Side-chain edits to a minibinder against a DUF190 protein

The target was a DUF190 domain-containing protein from Actinomycetes.

Target sequence: MKLSGPARRLSIFIGESDQHHHEPLYHEIVRRARNAGLAGASVFRGIEGYGASSHIHTTRILSLSEDLPLVVIIVDTEAKIEAFLPQLDELIGEGLVIIDDVEVIKYVGRKPEPGSEPGPEGDDAAAHRRHRWGRS

Starting binder sequence: GDEEKRNTDAFLFVFQYEAEEGGKIVTRVSIWRILVRKKTGRHSKIEIDMRKSDPDYPARMERARKIVRPLQ

Here is the predicted structure of the unmutated complex.
Amino acid sequence: MKLSGPARRLSIFIGESDQHHHEPLYHEIVRRARNAGLAGASVFRGIEGYGASSHIHTTRILSLSEDLPLVVIIVDTEAKIEAFLPQLDELIGEGLVIIDDVEVIKYVGRKPEPGSEPGPEGDDAAAHRRHRWGRS
Amino acid sequence: GDEEKRNTDAFLFVFQYEAEEGGKIVTRVSIWRILVRKKTGRHSKIEIDMRKSDPDYPARMERARKIVRPLQ
Repeated sequence: MKLSGPARRLSIFIGESDQHHHEPLYHEIVRRARNAGLAGASVFRGIEGYGASSHIHTTRILSLSEDLPLVVIIVDTEAKIEAFLPQLDELIGEGLVIIDDVEVIKYVGRKPEPGSEPGPEGDDAAAHRRHRWGRS
Repeated sequence: GDEEKRNTDAFLFVFQYEAEEGGKIVTRVSIWRILVRKKTGRHSKIEIDMRKSDPDYPARMERARKIVRPLQ
């Protein structure tokens, strides 16, 4: 699958401590996005935030024990993003979900991660992907 | 103004990340201010992205916090 040109950026703002059936909500969102075949999902932890699901404002770090805001960002075609939204209606009780138009300049899909047997091509692909996006 | 604040919800989201610039790793920060109109749900968003080492960063953060703080 190729992703280039006009696309949608779905941004999902939730709390780090939000849960779905005793598991982190952000993990469930990423899992469902993966199962829906979306191109990818990234989770960014905020260092400060304000919104409907959080009462923490300029006192963001009173004890460093948190409930910091997170954003889950998913970029894909309009059709795939729209098809995914009903799952968010189920998962998100409080929070903010917005969609923006973006233009995808380049998307290079990853090969499936090595399963029980990493192949030579898989090794090369994994190394190539890590080099292109850096490793920490 | 006061009428705009009563008709919108304001959200602030600030995150930082590492990026490679000219072969060096730098810390960048993104400051997102999102206004959502209560009646329509339409939003507008301002994203400011800058190096955390930028001398303007502290002033931009203070301004962002004031925008979301209720008037007293």

All structures and binding effects described here were predicted by a model, and none was measured experimentally.

The first candidate put alanine in place of the binder's Leu35 and serine in place of its Lys45. Leu35 had no lasting target contact, while Lys45 lay against the target's Ile98 and formed a salt bridge with Asp100, close to the like-charged Arg9. The result was a predicted gain, and this became the template, the design on which further edits were made. The binder shifted, Ser45 only grazed Asp100, and binder Trp32 gained contact with Arg9. Relief of charge repulsion may have outweighed the lost salt bridge, although neither edit was tested alone.

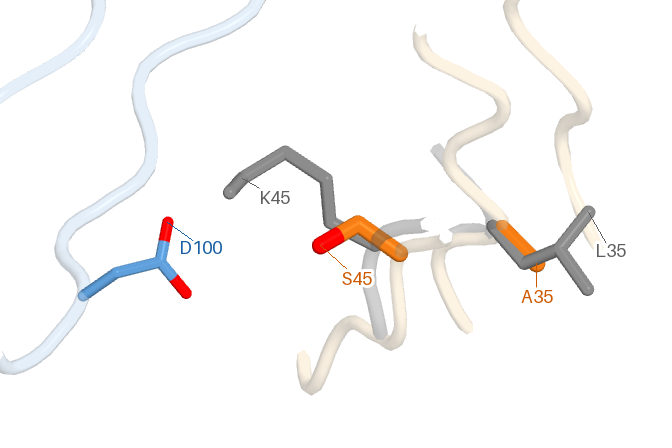
Serine in place of Lys45 and alanine in place of Leu35, with target Asp100; old side chains are gray, new ones orange and target residues blue. Here and below, any dashes link polar atoms that lie close in one sampled model; the text counts only contacts that most of the models share.

The next candidate carried histidine in place of Phe13 and aspartate in place of Gly41. On the binder's first strand, Phe13 packed against the target's Phe13, Pro69 and Leu96; Gly41 made no steady contact. The modelled interaction got weaker. His13 kept only the contact with target Phe13, suggesting that a polar ring suited this hydrophobic patch poorly, though Asp41 may have contributed.

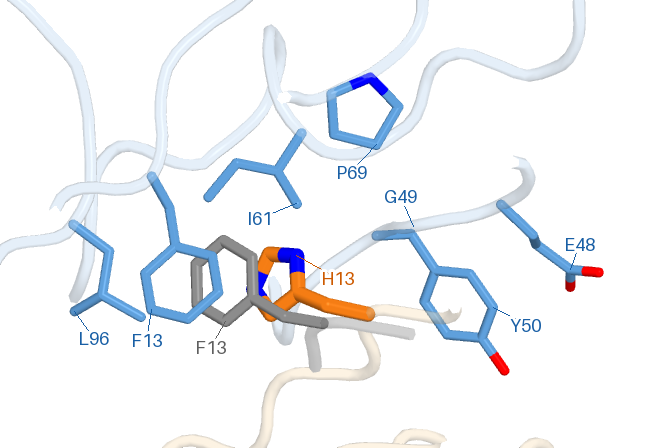
Histidine in place of binder Phe13, with target residues including Phe13, Pro69 and Leu96.

Glutamate was then tried in place of binder Val14, which packed against the target's Ile47 and Glu48 and shared backbone hydrogen bonds with both. This candidate was much less likely to bind, by the model, and could not be placed reliably. A carboxylate beside Glu48 probably brought repulsion where the two proteins' strands paired.

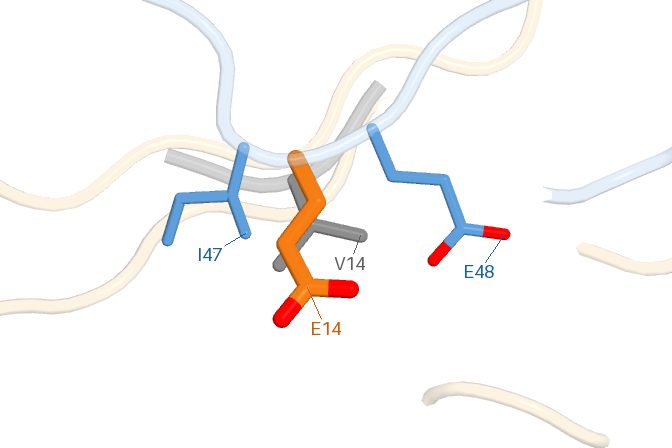
Glutamate in place of Val14, with target Ile47 and Glu48.

Isoleucine in place of Gly41 was combined with phenylalanine in place of Leu71. Neither original residue, on the binder's third strand and second helix respectively, touched the target consistently. A large predicted loss followed, with no dependable binding geometry. The contacts did not explain it, although glycine can adopt backbone shapes that isoleucine resists.

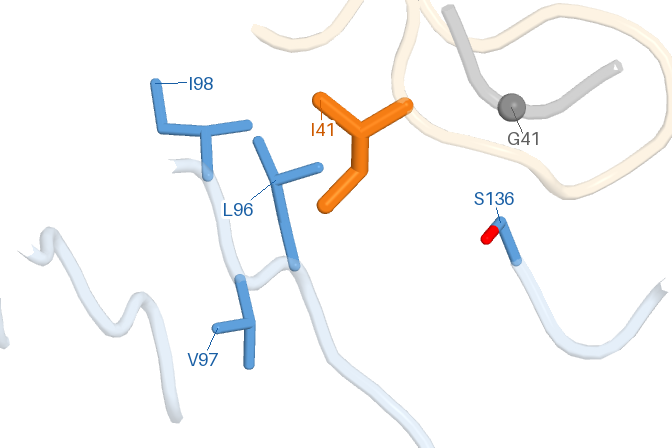
Isoleucine in place of Gly41, overlaid on the template's pose, with target Leu96, Val97 and Ile98.

Another candidate had leucine in place of binder Phe13, at the hydrophobic patch, and methionine in place of Trp32, a second-strand residue resting on the target's Arg9, Ser11, Phe13 and Ile73. It was expected to be a far weaker binder, and its position on the target was uncertain. Both replacements were hydrophobic, so the size and flatness of one or both aromatic rings probably mattered.

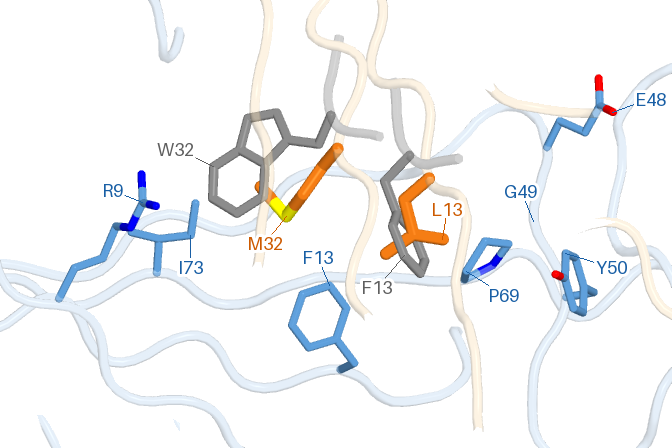
Leucine in place of Phe13 and methionine in place of Trp32, with target residues including Arg9, Phe13, Pro69 and Ile73.

Leucine in place of binder Ile34 came together with arginine in place of binder Glu47. Ile34 contacted the target's Phe13, Leu96 and Ile98, while Glu47 formed a salt bridge with Arg9 near the like-charged Asp100. The modelled interaction got much weaker, leaving no trustworthy pose. Reversing the charge opposite Arg9 was a plausible cause, but leucine's different branching could also have disturbed the packing.

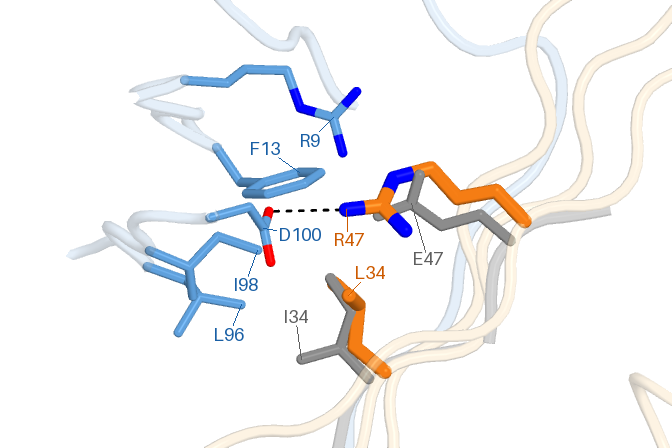
Leucine in place of Ile34 and arginine in place of Glu47, with target Arg9, Phe13, Leu96, Ile98 and Asp100.

On the binder's first strand, asparagine went in place of Leu12, whose backbone bonded to the target's Tyr50, and isoleucine in place of Gln16, which lay against Ile47. The pair gave a predicted loss. Both interactions survived a shift in pose, and Ile16 added a backbone hydrogen bond to target Arg45. The contacts thus offered no explanation, though asparagine is generally less suited to a strand than leucine.

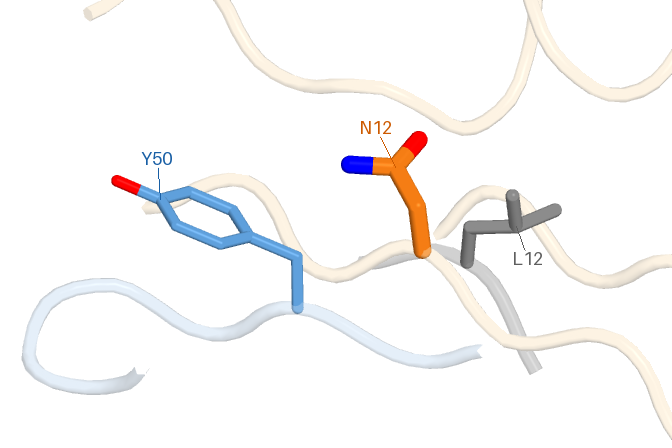
Asparagine in place of Leu12, with target Tyr50.

Glutamate in place of binder Gln16, beside target Ile47, was next paired with phenylalanine in place of the non-contacting Leu71. Predicted binding was essentially unchanged, and the template was retained. The pose moved, but Glu16 still met Ile47 and Phe71 made no steady contact. This tolerance suggested that Ile41 had been the main difficulty in the earlier candidate containing Phe71.

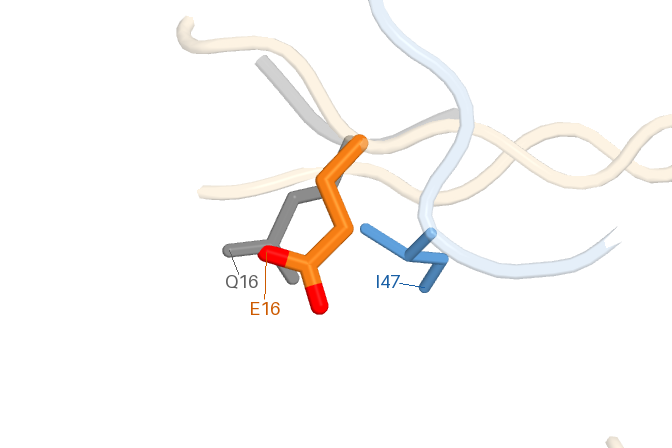
Glutamate in place of Gln16, with target Ile47.

The following candidate placed glutamate in place of Leu12, the binder's backbone partner for target Tyr50, and asparagine in place of His43, which touched the target's Ile98 and hydrogen-bonded to Asp100. By the model, it was far less likely to bind, and no convincing arrangement emerged. Either a negative charge near the target's Glu48 or the removal of the histidine's contacts could have been responsible.

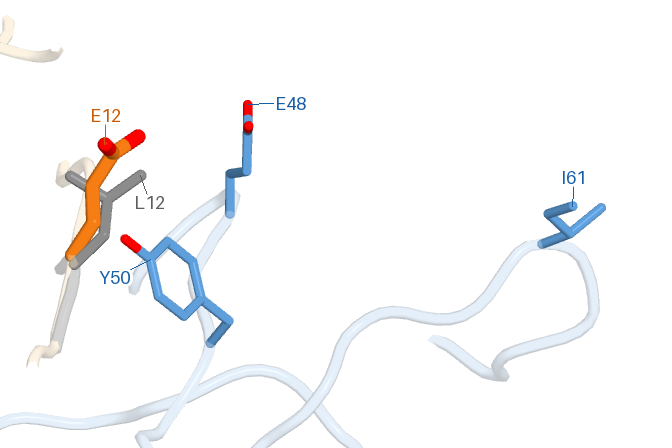
Glutamate in place of Leu12, with target Glu48, Tyr50 and Ile61.

Tyrosine was tested alone in place of binder Val14, the residue paired with target Ile47 and Glu48. The candidate was expected to be a weaker binder. Tyr14 preserved the backbone bonds and the packing on Glu48, but the pose shifted and the packing on Ile47 disappeared. Together with the glutamate result, this suggested a preference for a compact, branched, nonpolar side chain.

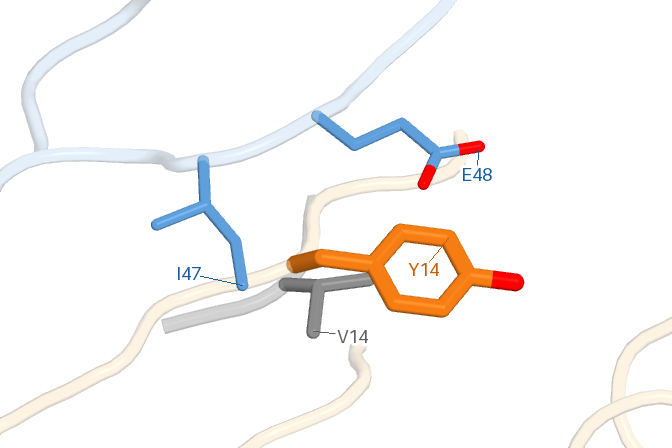
Tyrosine in place of Val14, with target Ile47 and Glu48.

In the binder's second helix, leucine was introduced in place of Met61, which only brushed the target's Glu48. The modelled interaction got stronger, and this candidate became the template. Leu61 touched Glu48 just as lightly, but the binder repositioned and its Leu12 gained packing against target Tyr50. The benefit was probably indirect, perhaps arising from how the helix sat against the binder's strands.

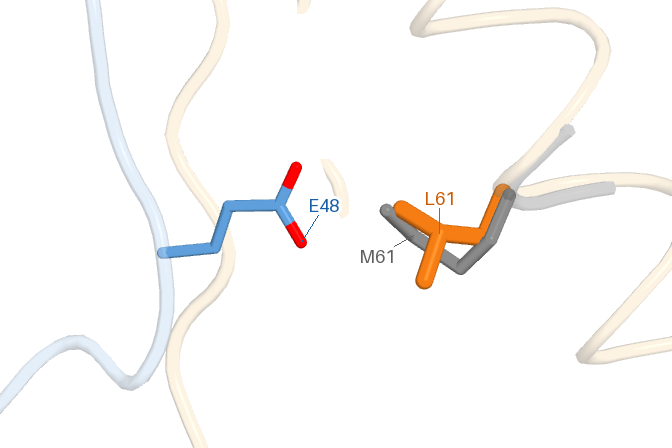
Leucine in place of Met61, with target Glu48.

Near the end of that helix, tyrosine went in place of Leu71, which still lacked a steady target contact. This gave a predicted gain and was carried forward in the template. The pose shifted and Tyr71 just reached the target's Ala52, too light a contact to explain the result. Since phenylalanine had brought no gain here, the hydroxyl may have helped, but that comparison involved other edits and an earlier template.

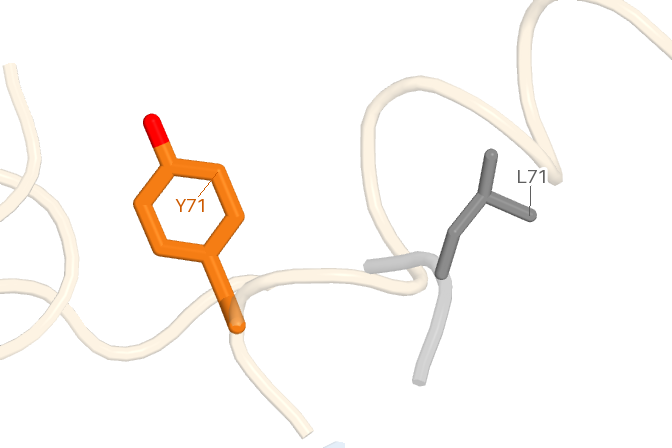
Tyrosine in place of Leu71, with no target residue near enough to be drawn.

Glutamate was then put in place of Lys39, a binder loop residue with no persistent target contact. The modelled interaction stayed about the same, and the edit was not kept. Glu39 also stayed clear of the target, which probably explained why reversing the charge mattered so little.

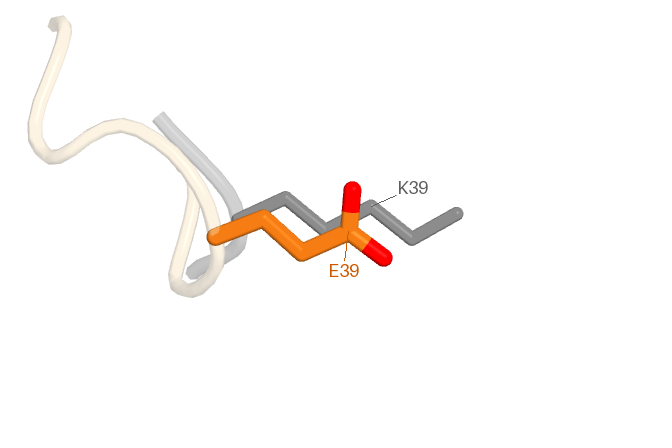
Glutamate in place of Lys39, with no target residue within drawing range.

The next edit was alanine in place of Val68, through which the binder's second helix leaned on target Tyr50. The predicted loss was large. Ala68 hardly reached the tyrosine, implying that valine's two additional carbons supplied important hydrophobic packing.

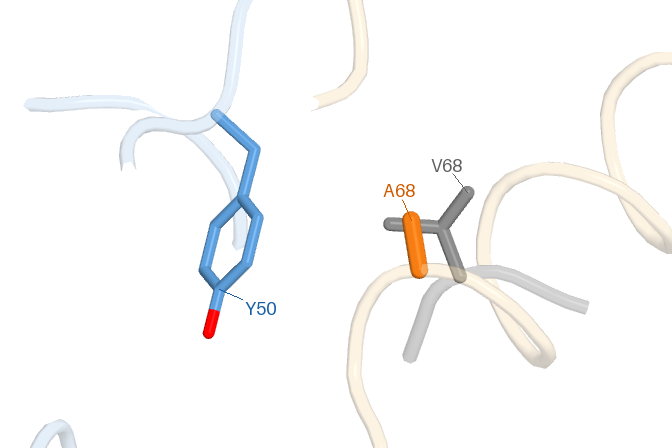
Alanine in place of Val68, with target Tyr50.

Asparagine in place of binder Glu47 altered the third-strand residue that formed a salt bridge with target Arg9 while lying near Asp100. The model made this candidate less likely to bind. Asn47 retained only a faint contact with Arg9, and a new hydrogen bond from binder Gln72 to the backbone of target Gly51 did not compensate. As arginine here had also accompanied a loss, the attraction to Arg9 appeared to outweigh any repulsion from Asp100.

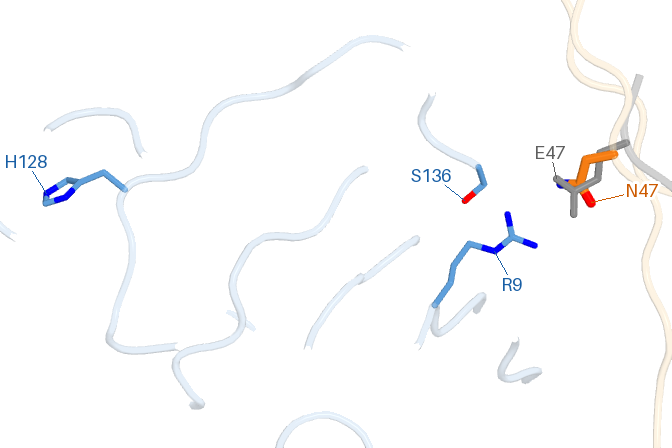
Asparagine in place of Glu47, with target Arg9, His128 and Ser136.

Glutamine in place of binder Phe13 was combined with leucine in place of Arg69. The phenylalanine covered the target's Phe13, Pro69 and Leu96, whereas the helical arginine scarcely touched Tyr50. A weaker binder was expected from this pair. Leu69 packed against Tyr50 and binder Trp32 regained target Ser11, but Gln13 lost Leu96. All three replacements of binder Phe13 had accompanied losses, pointing to a preference for a nonpolar aromatic ring, although none was tested alone.

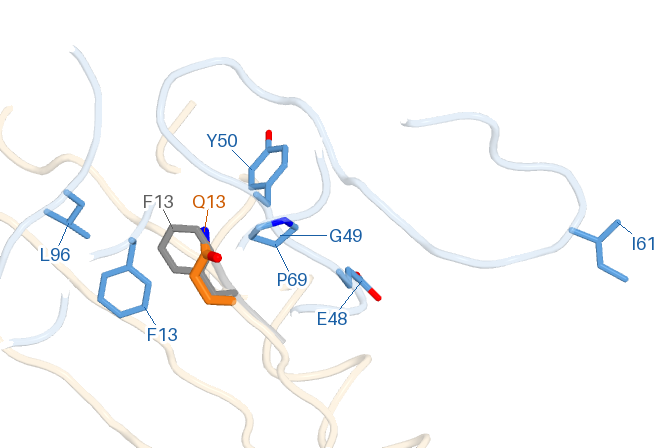
Glutamine in place of binder Phe13, with target residues including Phe13, Pro69 and Leu96.

Serine was tried in place of Phe15, a first-strand binder residue that contacted the target's Phe13, Phe44, Arg45, Gly46, Leu70 and Val71. The modelled interaction became far weaker. Ser15 merely skimmed target residues 45 to 47, and the binder shifted, losing Gln16's backbone bond to Arg45 and Tyr17's packing on Phe44. Binder Phe13 picked up Gly46, Leu70 and Val71, but apparently could not stand in for the missing ring, which seemed to anchor this end of the strand.

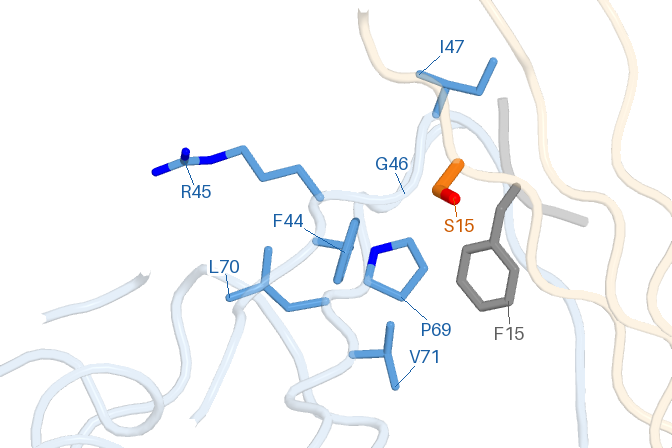
Serine in place of Phe15, with target residues including Phe44, Arg45, Gly46, Leu70 and Val71.

The best design overall combined Ala35, Ser45, Leu61 and Tyr71. It was expected to be a much stronger binder than the starting design, and its interface was modelled with confidence.

Final binder sequence: GDEEKRNTDAFLFVFQYEAEEGGKIVTRVSIWRIAVRKKTGRHSSIEIDMRKSDPDYPARLERARKIVRPYQ

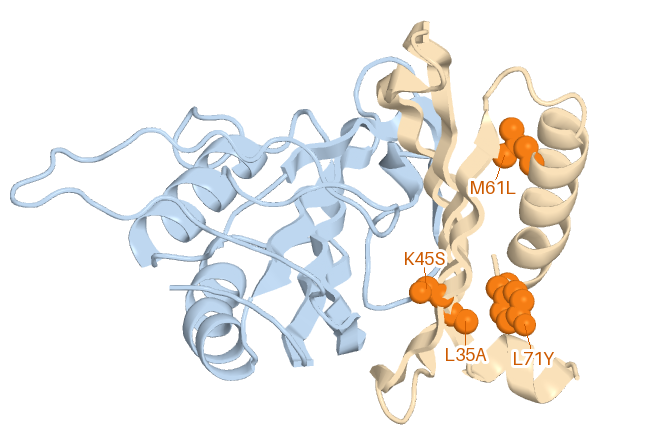
The final complex, with the target pale blue, the binder pale orange and side chains that differ from the start as orange spheres.

Overall, the predictions favored a binder strand whose backbone paired with the target's Arg45, Ile47, Glu48 and Tyr50. On that strand they favored a large aromatic ring at binder position 15, compact valine at 14 and, less certainly, phenylalanine at 13 and leucine at 12. Target Tyr50 called for a hydrophobic partner larger than alanine at binder position 68, and target Arg9 for an acidic one at 47. The binder's Trp32, Ile34, His43 and Gly41 appeared worth preserving, on evidence from paired edits only. Leucine at 61 and tyrosine at 71 helped from the margins, as did Ser45 and Ala35 taken together. The predictions disfavored acidic side chains close to the target's Glu48, polar replacements on its hydrophobic patch, and shortening the residues that packed against it.